# Substitutions in a minibinder against a bacterial ester cyclase

The target was a bacterial ester cyclase.

Target sequence: MLHAFYRDYIDCLNRQDWDQLGRYVAGDVRHNGRLLGLSGYRSMLVKDFEDIPDLLFKIDRLACEPPLIAARLKFDCSPKGSFLGLAINGRRISFAENVFYEVTNGKIADVFSVIDKTAIEDQIGK

Starting minibinder sequence: QNYSSGSQSEEELEQEISQISQQLSMVKRILKRSEKNSKSSKENKEELKALIEDYKKQLAGVQAALRAKREARRQQ

The predicted pose of the binder on its target:
Amino acid sequence: MLHAFYRDYIDCLNRQDWDQLGRYVAGDVRHNGRLLGLSGYRSMLVKDFEDIPDLLFKIDRLACEPPLIAARLKFDCSPKGSFLGLAINGRRISFAENVFYEVTNGKIADVFSVIDKTAIEDQIGK
Amino acid sequence: QNYSSGSQSEEELEQEISQISQQLSMVKRILKRSEKNSKSSKENKEELKALIEDYKKQLAGVQAALRAKREARRQQ
């Protein structure tokens, strides 16, 4: 079922097991309308963990209606420098990402993500 | 190259509103499908309803931020 699939995918991300990412993500995956492909999607995630060494994906809400997955992810971490164009510079921030996915042929093929930038901006003092 | 530090621009806020609105519309459609699907659990439907409220709250926050930024610009 998609619930177990998605939890396994998040566990894969949190282990930074990039060799196994292709079990969950399609070769032609799109992210917010951009065709990244698997290698582009992997590179984006690798960069996220480089920029945020203590990054941990936590599932706050999860709903699955095949072929769709809808989730809210929670983060509590300290980006080293800039994040989403905001100068964080090692400050600890807490924020959410609302995301949904379309699964095609058993793999994530489309990702539609928004991060609550306004919440981050409020935390760093404007 | 123009680098802006600090707060989001009006254009960035407008783009974010568009993205949130589109995704909110999609999650509402997912809920409608779930309500017609006899195999969909009550827990799944409750999670979808909660996600819709999360999107609405985020949208309202970004819309308020955009209004504040536009008002500040007009007073300069």

All structures and binding outcomes here are predictions drawn from a modeled interface, not measurements.

## The second helix and the N-terminal loop

The first candidate, D54L, was predicted to be beneficial. In the binder's second helix, Asp54 had formed salt bridges with target Arg61 and Arg72, whereas leucine simply rested against Arg72. Leucine can cover the hydrocarbon stem of an arginine without the cost of desolvating a charge, which may have helped. Binder Gln8 also gained hydrogen bonds to target Thr118 and Glu121, so the benefit need not have been local. This design became the incumbent, the base for further substitutions.

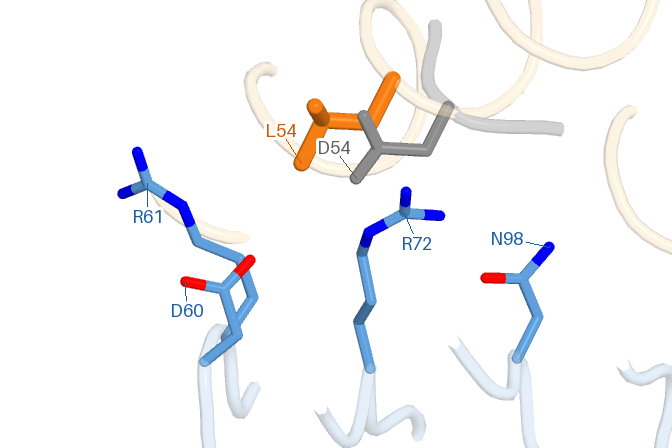
D54L near target Arg61 and Arg72, with the old side chain in gray, the new one in orange and target residues in blue. Here and below, any dashes link polar atoms that lie close in one sampled model; the discussion ignores those that don't recur across predictions.

Combining N44E, L54Q and A65S was computed to be strongly unfavorable. Binder Glu44 kept the hydrogen bond to the target's Cys64 backbone and added one to His3, Gln54 bonded to target Arg72, and position 65 stayed peripheral. Elsewhere, binder Gln8 and Glu16 lost hydrogen bonds to target Glu121 and Thr118, respectively. The new polar contacts may not have repaid those losses, but no single substitution could be blamed.

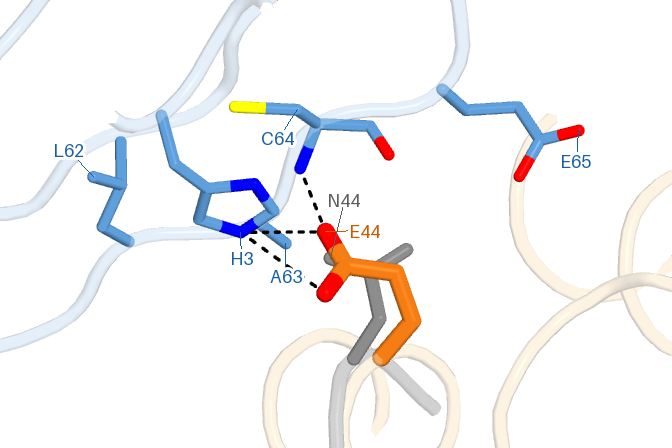
N44E beside target His3, Ala63 and Cys64.

The candidate with G6K, Q8W and S40Y, all in binder loops, ranked worse than the incumbent. Trp8 still lay against target Lys117 and Glu121 but lacked glutamine's side-chain hydrogen bonds to Thr118 and Glu121. Tyr40 touched target Glu65 without serine's hydrogen bond, and Lys6 only grazed the surface. Trading polar bonds for bulk was a plausible cost.

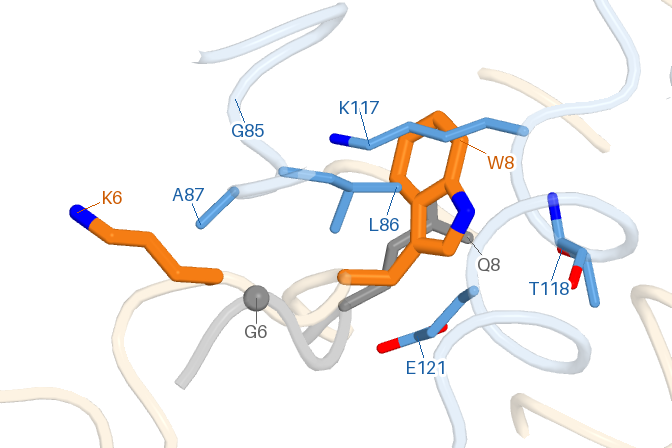
Q8W and G6K with target Leu86, Lys117, Thr118 and Glu121.

## Both helices against the target's strands

With Q8F, Q23I and L54F, predicted affinity was far lower. In the binder's first helix, Gln23 had hydrogen-bonded to the target backbone at Asn98 and Phe112 while also contacting Phe100 and Val114. Ile23 reached only the latter pair. Binder Phe8 made no hydrogen bonds, Phe54 scarcely met target Arg72, and the whole binder shifted, leaving several possible causes.

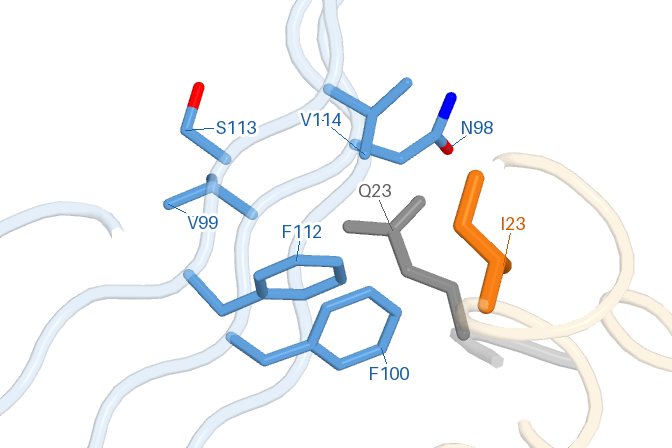
Q23I among target Asn98, Phe100, Phe112 and Val114.

V27N, N44Y and E47F together were predicted to be severely deleterious. The binder could not be placed reliably, so its new contacts were unknown. In the incumbent, Val27 had touched target Phe100, Asn44 had bonded to the target's Cys64 backbone, and Glu47 had engaged target Arg61 and the Leu62 backbone. A polar group facing the phenyl ring, or large rings at the polar sites, could have spoiled the fit.

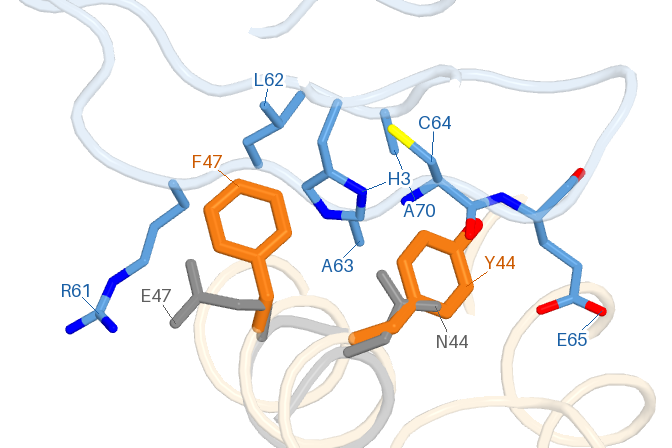
N44Y and E47F laid onto the earlier design's pose, near target Arg61, Leu62, Ala63 and Cys64.

Q23V alone ranked far worse. Valine retained contact with target Phe112 and Val114, but it lost the backbone hydrogen bonds and no longer reached Asn98 or Phe100. Binder Val27 and Tyr55 also parted from target Phe100. This isolated position 23 as sensitive and suggested that a short, β-branched side chain filled the site poorly.

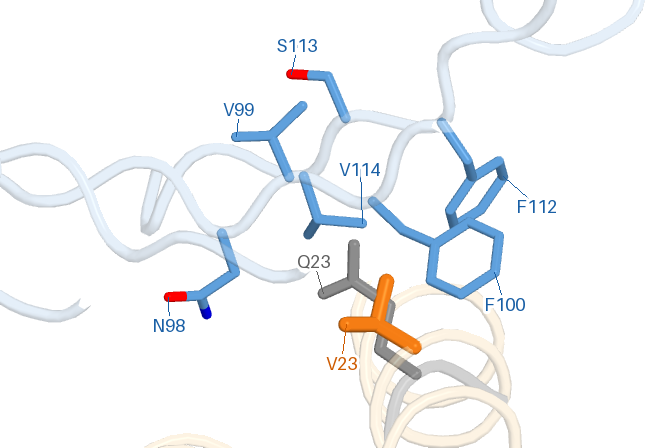
Q23V facing target Asn98, Phe100, Phe112 and Val114.

The combination of Q23L, I30V and L54D was predicted to be neutral, and the incumbent stayed. Leu23 lacked glutamine's hydrogen bonds yet preserved its packing against target Asn98, Phe100, Phe112 and Val114. Binder Val30 lost touch with target Leu68, and Asp54 restored the arginine salt bridges, though close to the like charge of target Asp60. Set beside valine and isoleucine, leucine suggested that reach and shape mattered more at position 23 than hydrogen bonding, although the accompanying substitutions might have masked a loss.

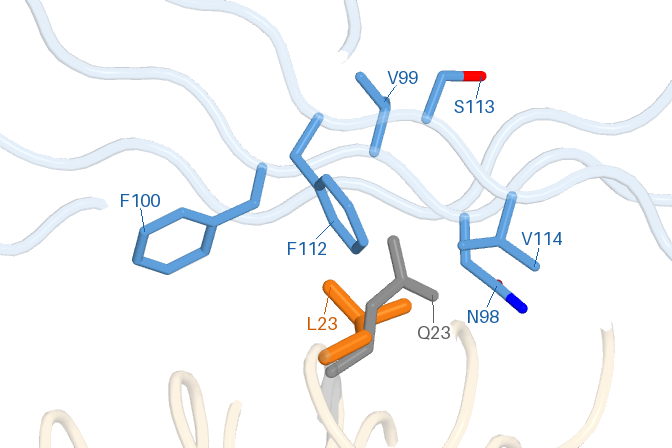
Q23L with target Asn98, Phe100, Phe112 and Val114.

A candidate bearing Q1H, Y55I and G61H was computed to be favorable. Gly61 had made no lasting contact, but His61 extended from the second helix to touch target Thr118 and hydrogen-bond to Asp122. Ile55 kept tyrosine's contact with target Asn98 while giving up Phe100, and position 1 remained unengaged. His61 offered an attractive explanation, especially as replacing glycine usually steadies a helix, but it was never tested alone. All three substitutions joined Leu54 in the new incumbent.

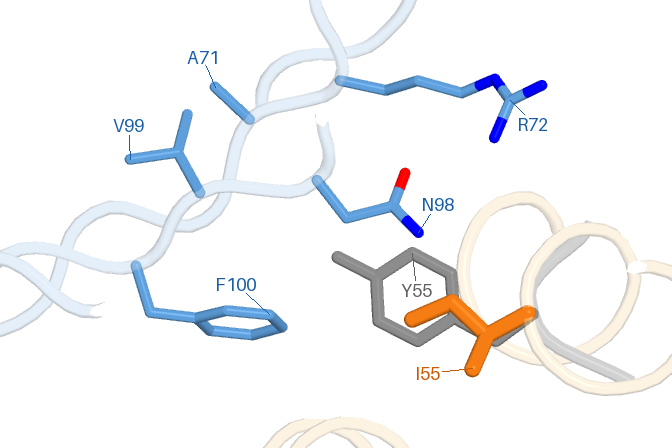
Y55I near target Arg72, Asn98 and Phe100.

## Around the target's C-terminal helix and Glu65

Q8F was predicted to be harmless but brought no gain, and it was not retained. Phenylalanine surrendered the hydrogen bonds to target Thr118 and Glu121, stayed against Lys117 and Glu121, and reached Leu86. The added nonpolar contact may have balanced the lost polar ones.

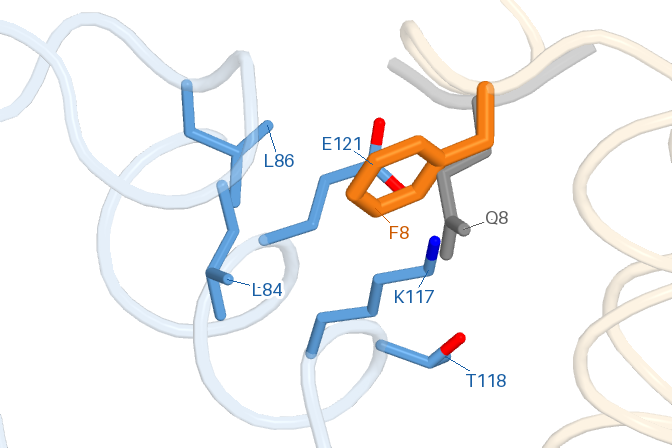
Q8F beside target Leu86, Lys117, Thr118 and Glu121.

Predicted affinity was essentially unchanged by I30M, S34A and E46D. Binder Met30 exchanged target Glu65 for Ala70 while keeping Leu68 and Phe100, so the hydrophobic patch remained covered. Ala34 settled against target Glu65, and binder position 46 had no persistent partner with either acid.

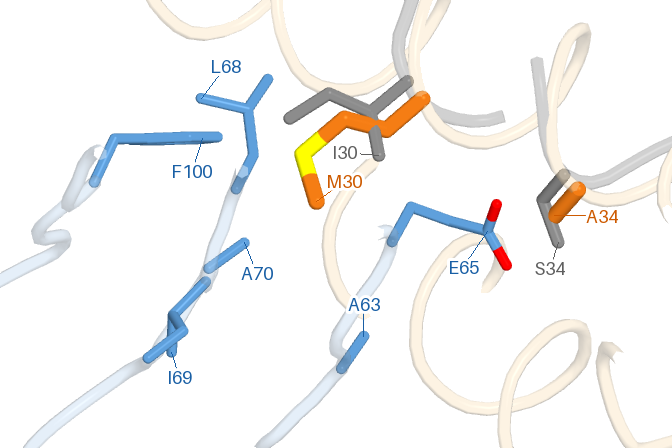
I30M and S34A with target Glu65, Leu68, Ala70 and Phe100.

The candidate containing I20L, I30L and S40T ranked level with the incumbent. Leu20 met target Val114 more fully, Leu30 held target Leu68 and Phe100 but left Glu65, and the hydroxyl of Thr40 preserved serine's hydrogen bond to that glutamate. Each substitution conserved the side chain's chemistry, which probably explained the tolerance.

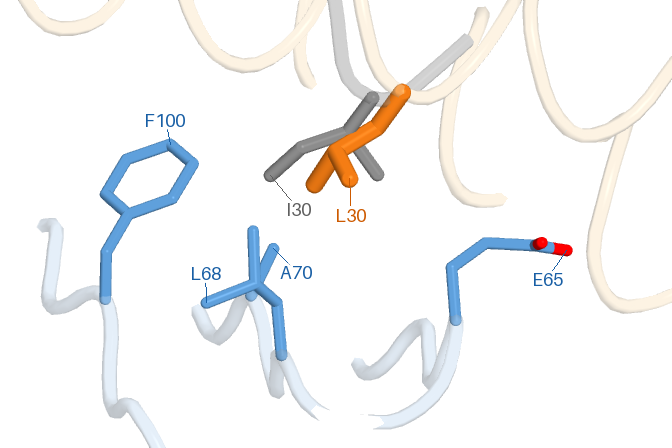
I30L near target Glu65, Leu68 and Phe100.

Together, Q8F, S34A and L54D were predicted to be neutral. Phe8 again reached target Leu86, and Ala34 touched target Glu65. Asp54 regained its salt bridges to target Arg61 and Arg72, perhaps offset by repulsion from Asp60. Aspartate had now returned twice without a net penalty, so the earlier advantage of leucine seemed to depend on the surrounding sequence.

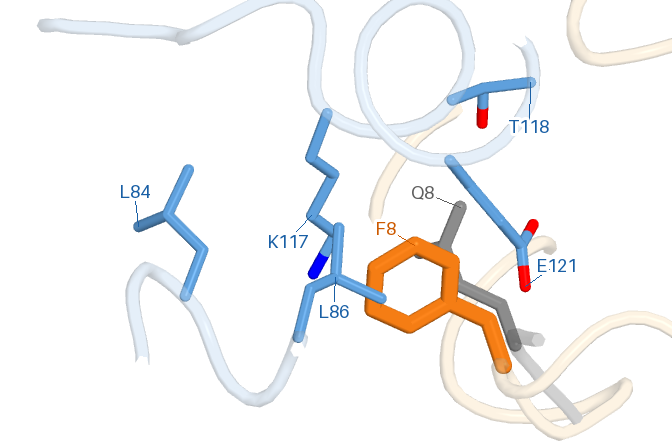
Q8F with target Leu84, Leu86, Lys117 and Glu121.

V62A left the ranking about where it was. Shortening this second-helix side chain removed most of its contact with target Thr118, while binder Lys69 gained a salt bridge to target Glu121. Either the valine contributed little or changes elsewhere compensated.

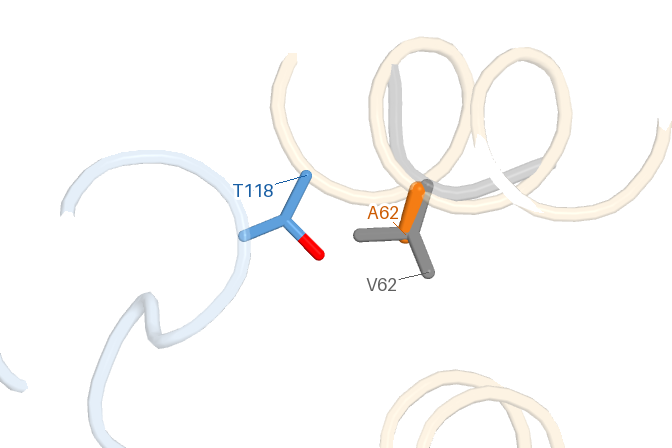
V62A opposite target Thr118.

E16H was computed to be neither favorable nor unfavorable. In the first helix, Glu16 had hydrogen-bonded to target Thr118 and to the backbone of Lys117 and Thr118, but it sat near the negative Asp116. Histidine bonded instead to the target's Ile115 backbone and lay against Asp116 and Lys117. Relief of charge repulsion may have made up for the bonds given up.

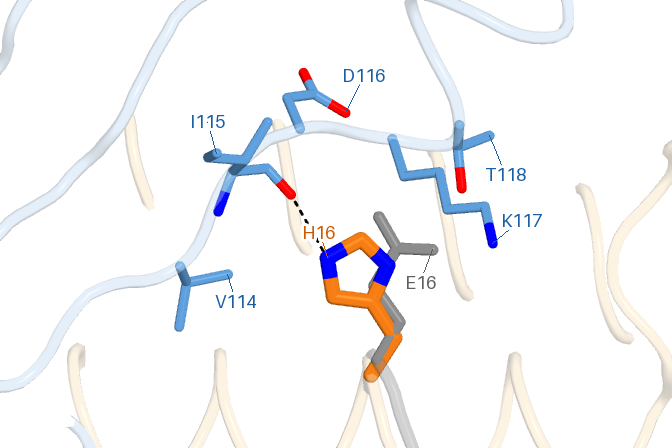
E16H beside target Ile115, Asp116, Lys117 and Thr118.

## The sheet face and its margins

S7H, M26W and E47W in combination were predicted to be harmful. Trp26 spread beyond methionine's target partners, Phe100 and Phe112, to Tyr101, Glu102 and Asp110. Trp47 lay across target Arg61, Ala70, Ala71 and Arg72, without glutamate's salt bridge or backbone hydrogen bond, and His7 found no stable partner. The binder moved, and its Gln8 lost bonds to target Thr118 and Glu121. The larger rings may have bought new surface at the expense of the existing fit.

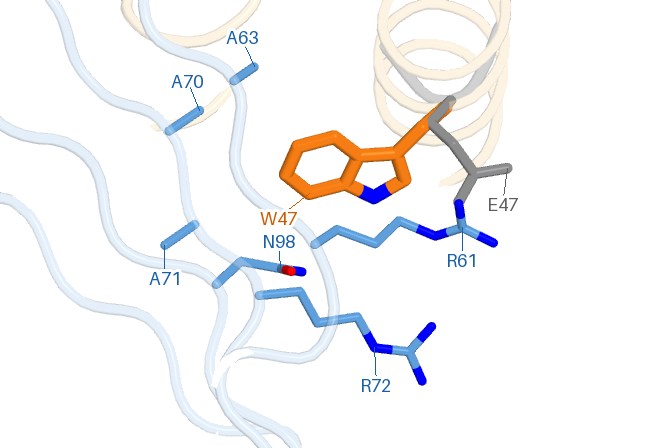
E47W near target Arg61, Ala70 and Arg72, with the old binder laid onto the new pose.

On its own, I30M ranked about the same as the incumbent. Methionine again kept target Leu68 and Phe100 and swapped Glu65 for Ala70. This site appeared to accept aliphatic side chains of several shapes.

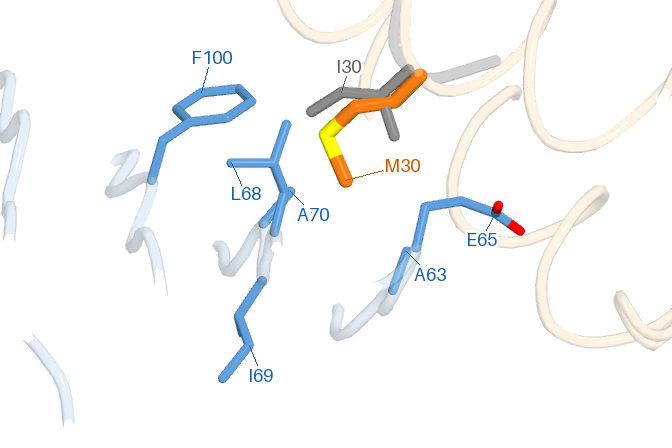
I30M among target Glu65, Leu68, Ala70 and Phe100.

The single substitution S34A was predicted to be neutral. Serine had only brushed target Glu65 in this incumbent, so its hydroxyl probably had little to lose. Alanine's closer contact with that residue brought no evident reward.

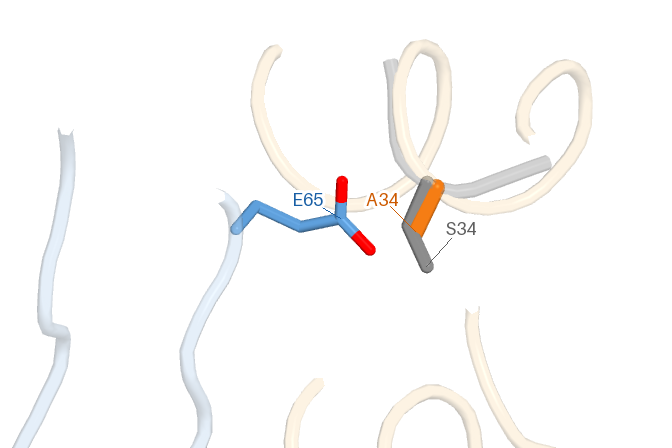
S34A next to target Glu65.

S7K made no appreciable difference to predicted affinity. Serine had hardly reached target Glu121, whereas lysine lay along it and hydrogen-bonded to the backbone of Lys126. Contacts between a loop and a chain end can cost as much in lost flexibility as they return, which may have applied here.

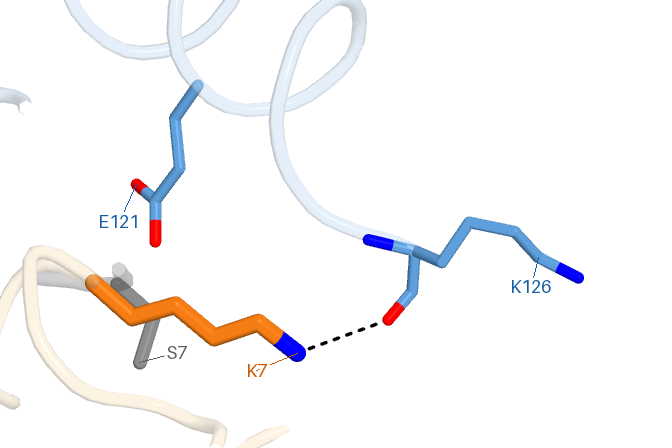
S7K with target Glu121 and Lys126.

The candidate with S7Y, N44W and L51D was computed to be strongly unfavorable. Trp44 covered target Ala63, Cys64, Glu65, Leu68 and Ala70 but lost the hydrogen bond to the Cys64 backbone. Leu51 had nestled among target Arg61, Ala70 and Arg72, whereas Asp51 sat by target Asn98 and Phe100 in a displaced binder. Tyr7 made no lasting contact, and binder Gln8 lost hydrogen bonds. Bulk at position 44 and charge at position 51 were both plausible causes, but their effects were not separated.

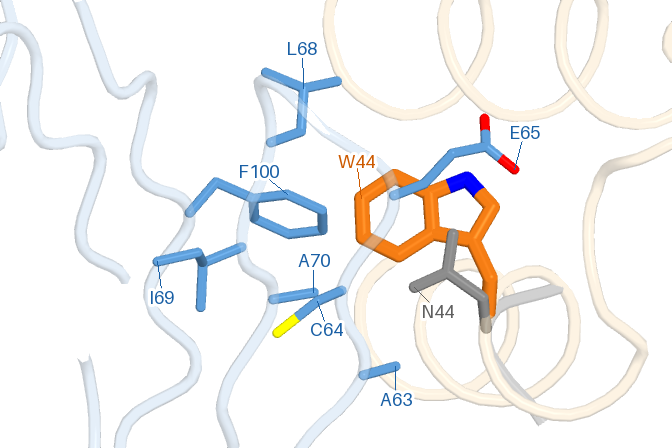
N44W near target Ala63, Cys64, Glu65 and Leu68, with the old binder laid onto the new pose.

## The interface as a whole

The best design carried Q1H, D54L, Y55I and G61H. It ranked far better than the starting minibinder, and its interface was predicted with confidence.

Final sequence: HNYSSGSQSEEELEQEISQISQQLSMVKRILKRSEKNSKSSKENKEELKALIELIKKQLAHVQAALRAKREARRQQ

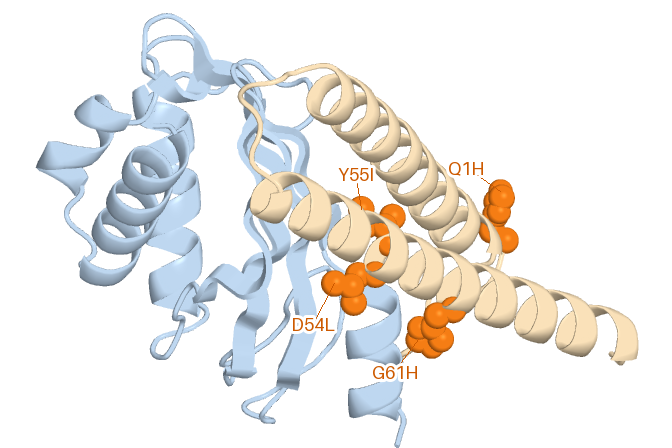
The final complex, with the target in pale blue, the binder in pale orange and side chains that differ from the start as orange spheres.

The predictions favored a first helix that covered the target's hydrophobic strand residues Leu68, Phe100, Phe112 and Val114, using binder Gln23, Met26, Val27 and Ile30. Position 23 appeared to need enough reach to span the site as far as target Asn98, as glutamine did and leucine did in one combination. Position 30 accepted a range of aliphatic side chains.

Along the second helix, the favored design placed Asn44 and Glu47 where they could bond to the target's backbone at Cys64 and Leu62, with Glu47 also pairing with target Arg61. Aliphatic Leu51, Leu54 and Ile55 covered the region around target Arg72 and Asn98, although position 54 also tolerated aspartate in some combinations. His61 extended the interface to target Thr118 and Asp122, but it and Ile55 were supported only as part of a group. Binder positions 7, 8, 16, 34 and 62 each accepted a replacement with little predicted effect.

The predictions most clearly disfavored valine at position 23. Evidence from combined substitutions also argued against isoleucine there, large aromatic rings at positions 44 and 47, and aspartate at position 51. Candidates that moved the binder from its position ranked worse even when a new side chain touched more of the target.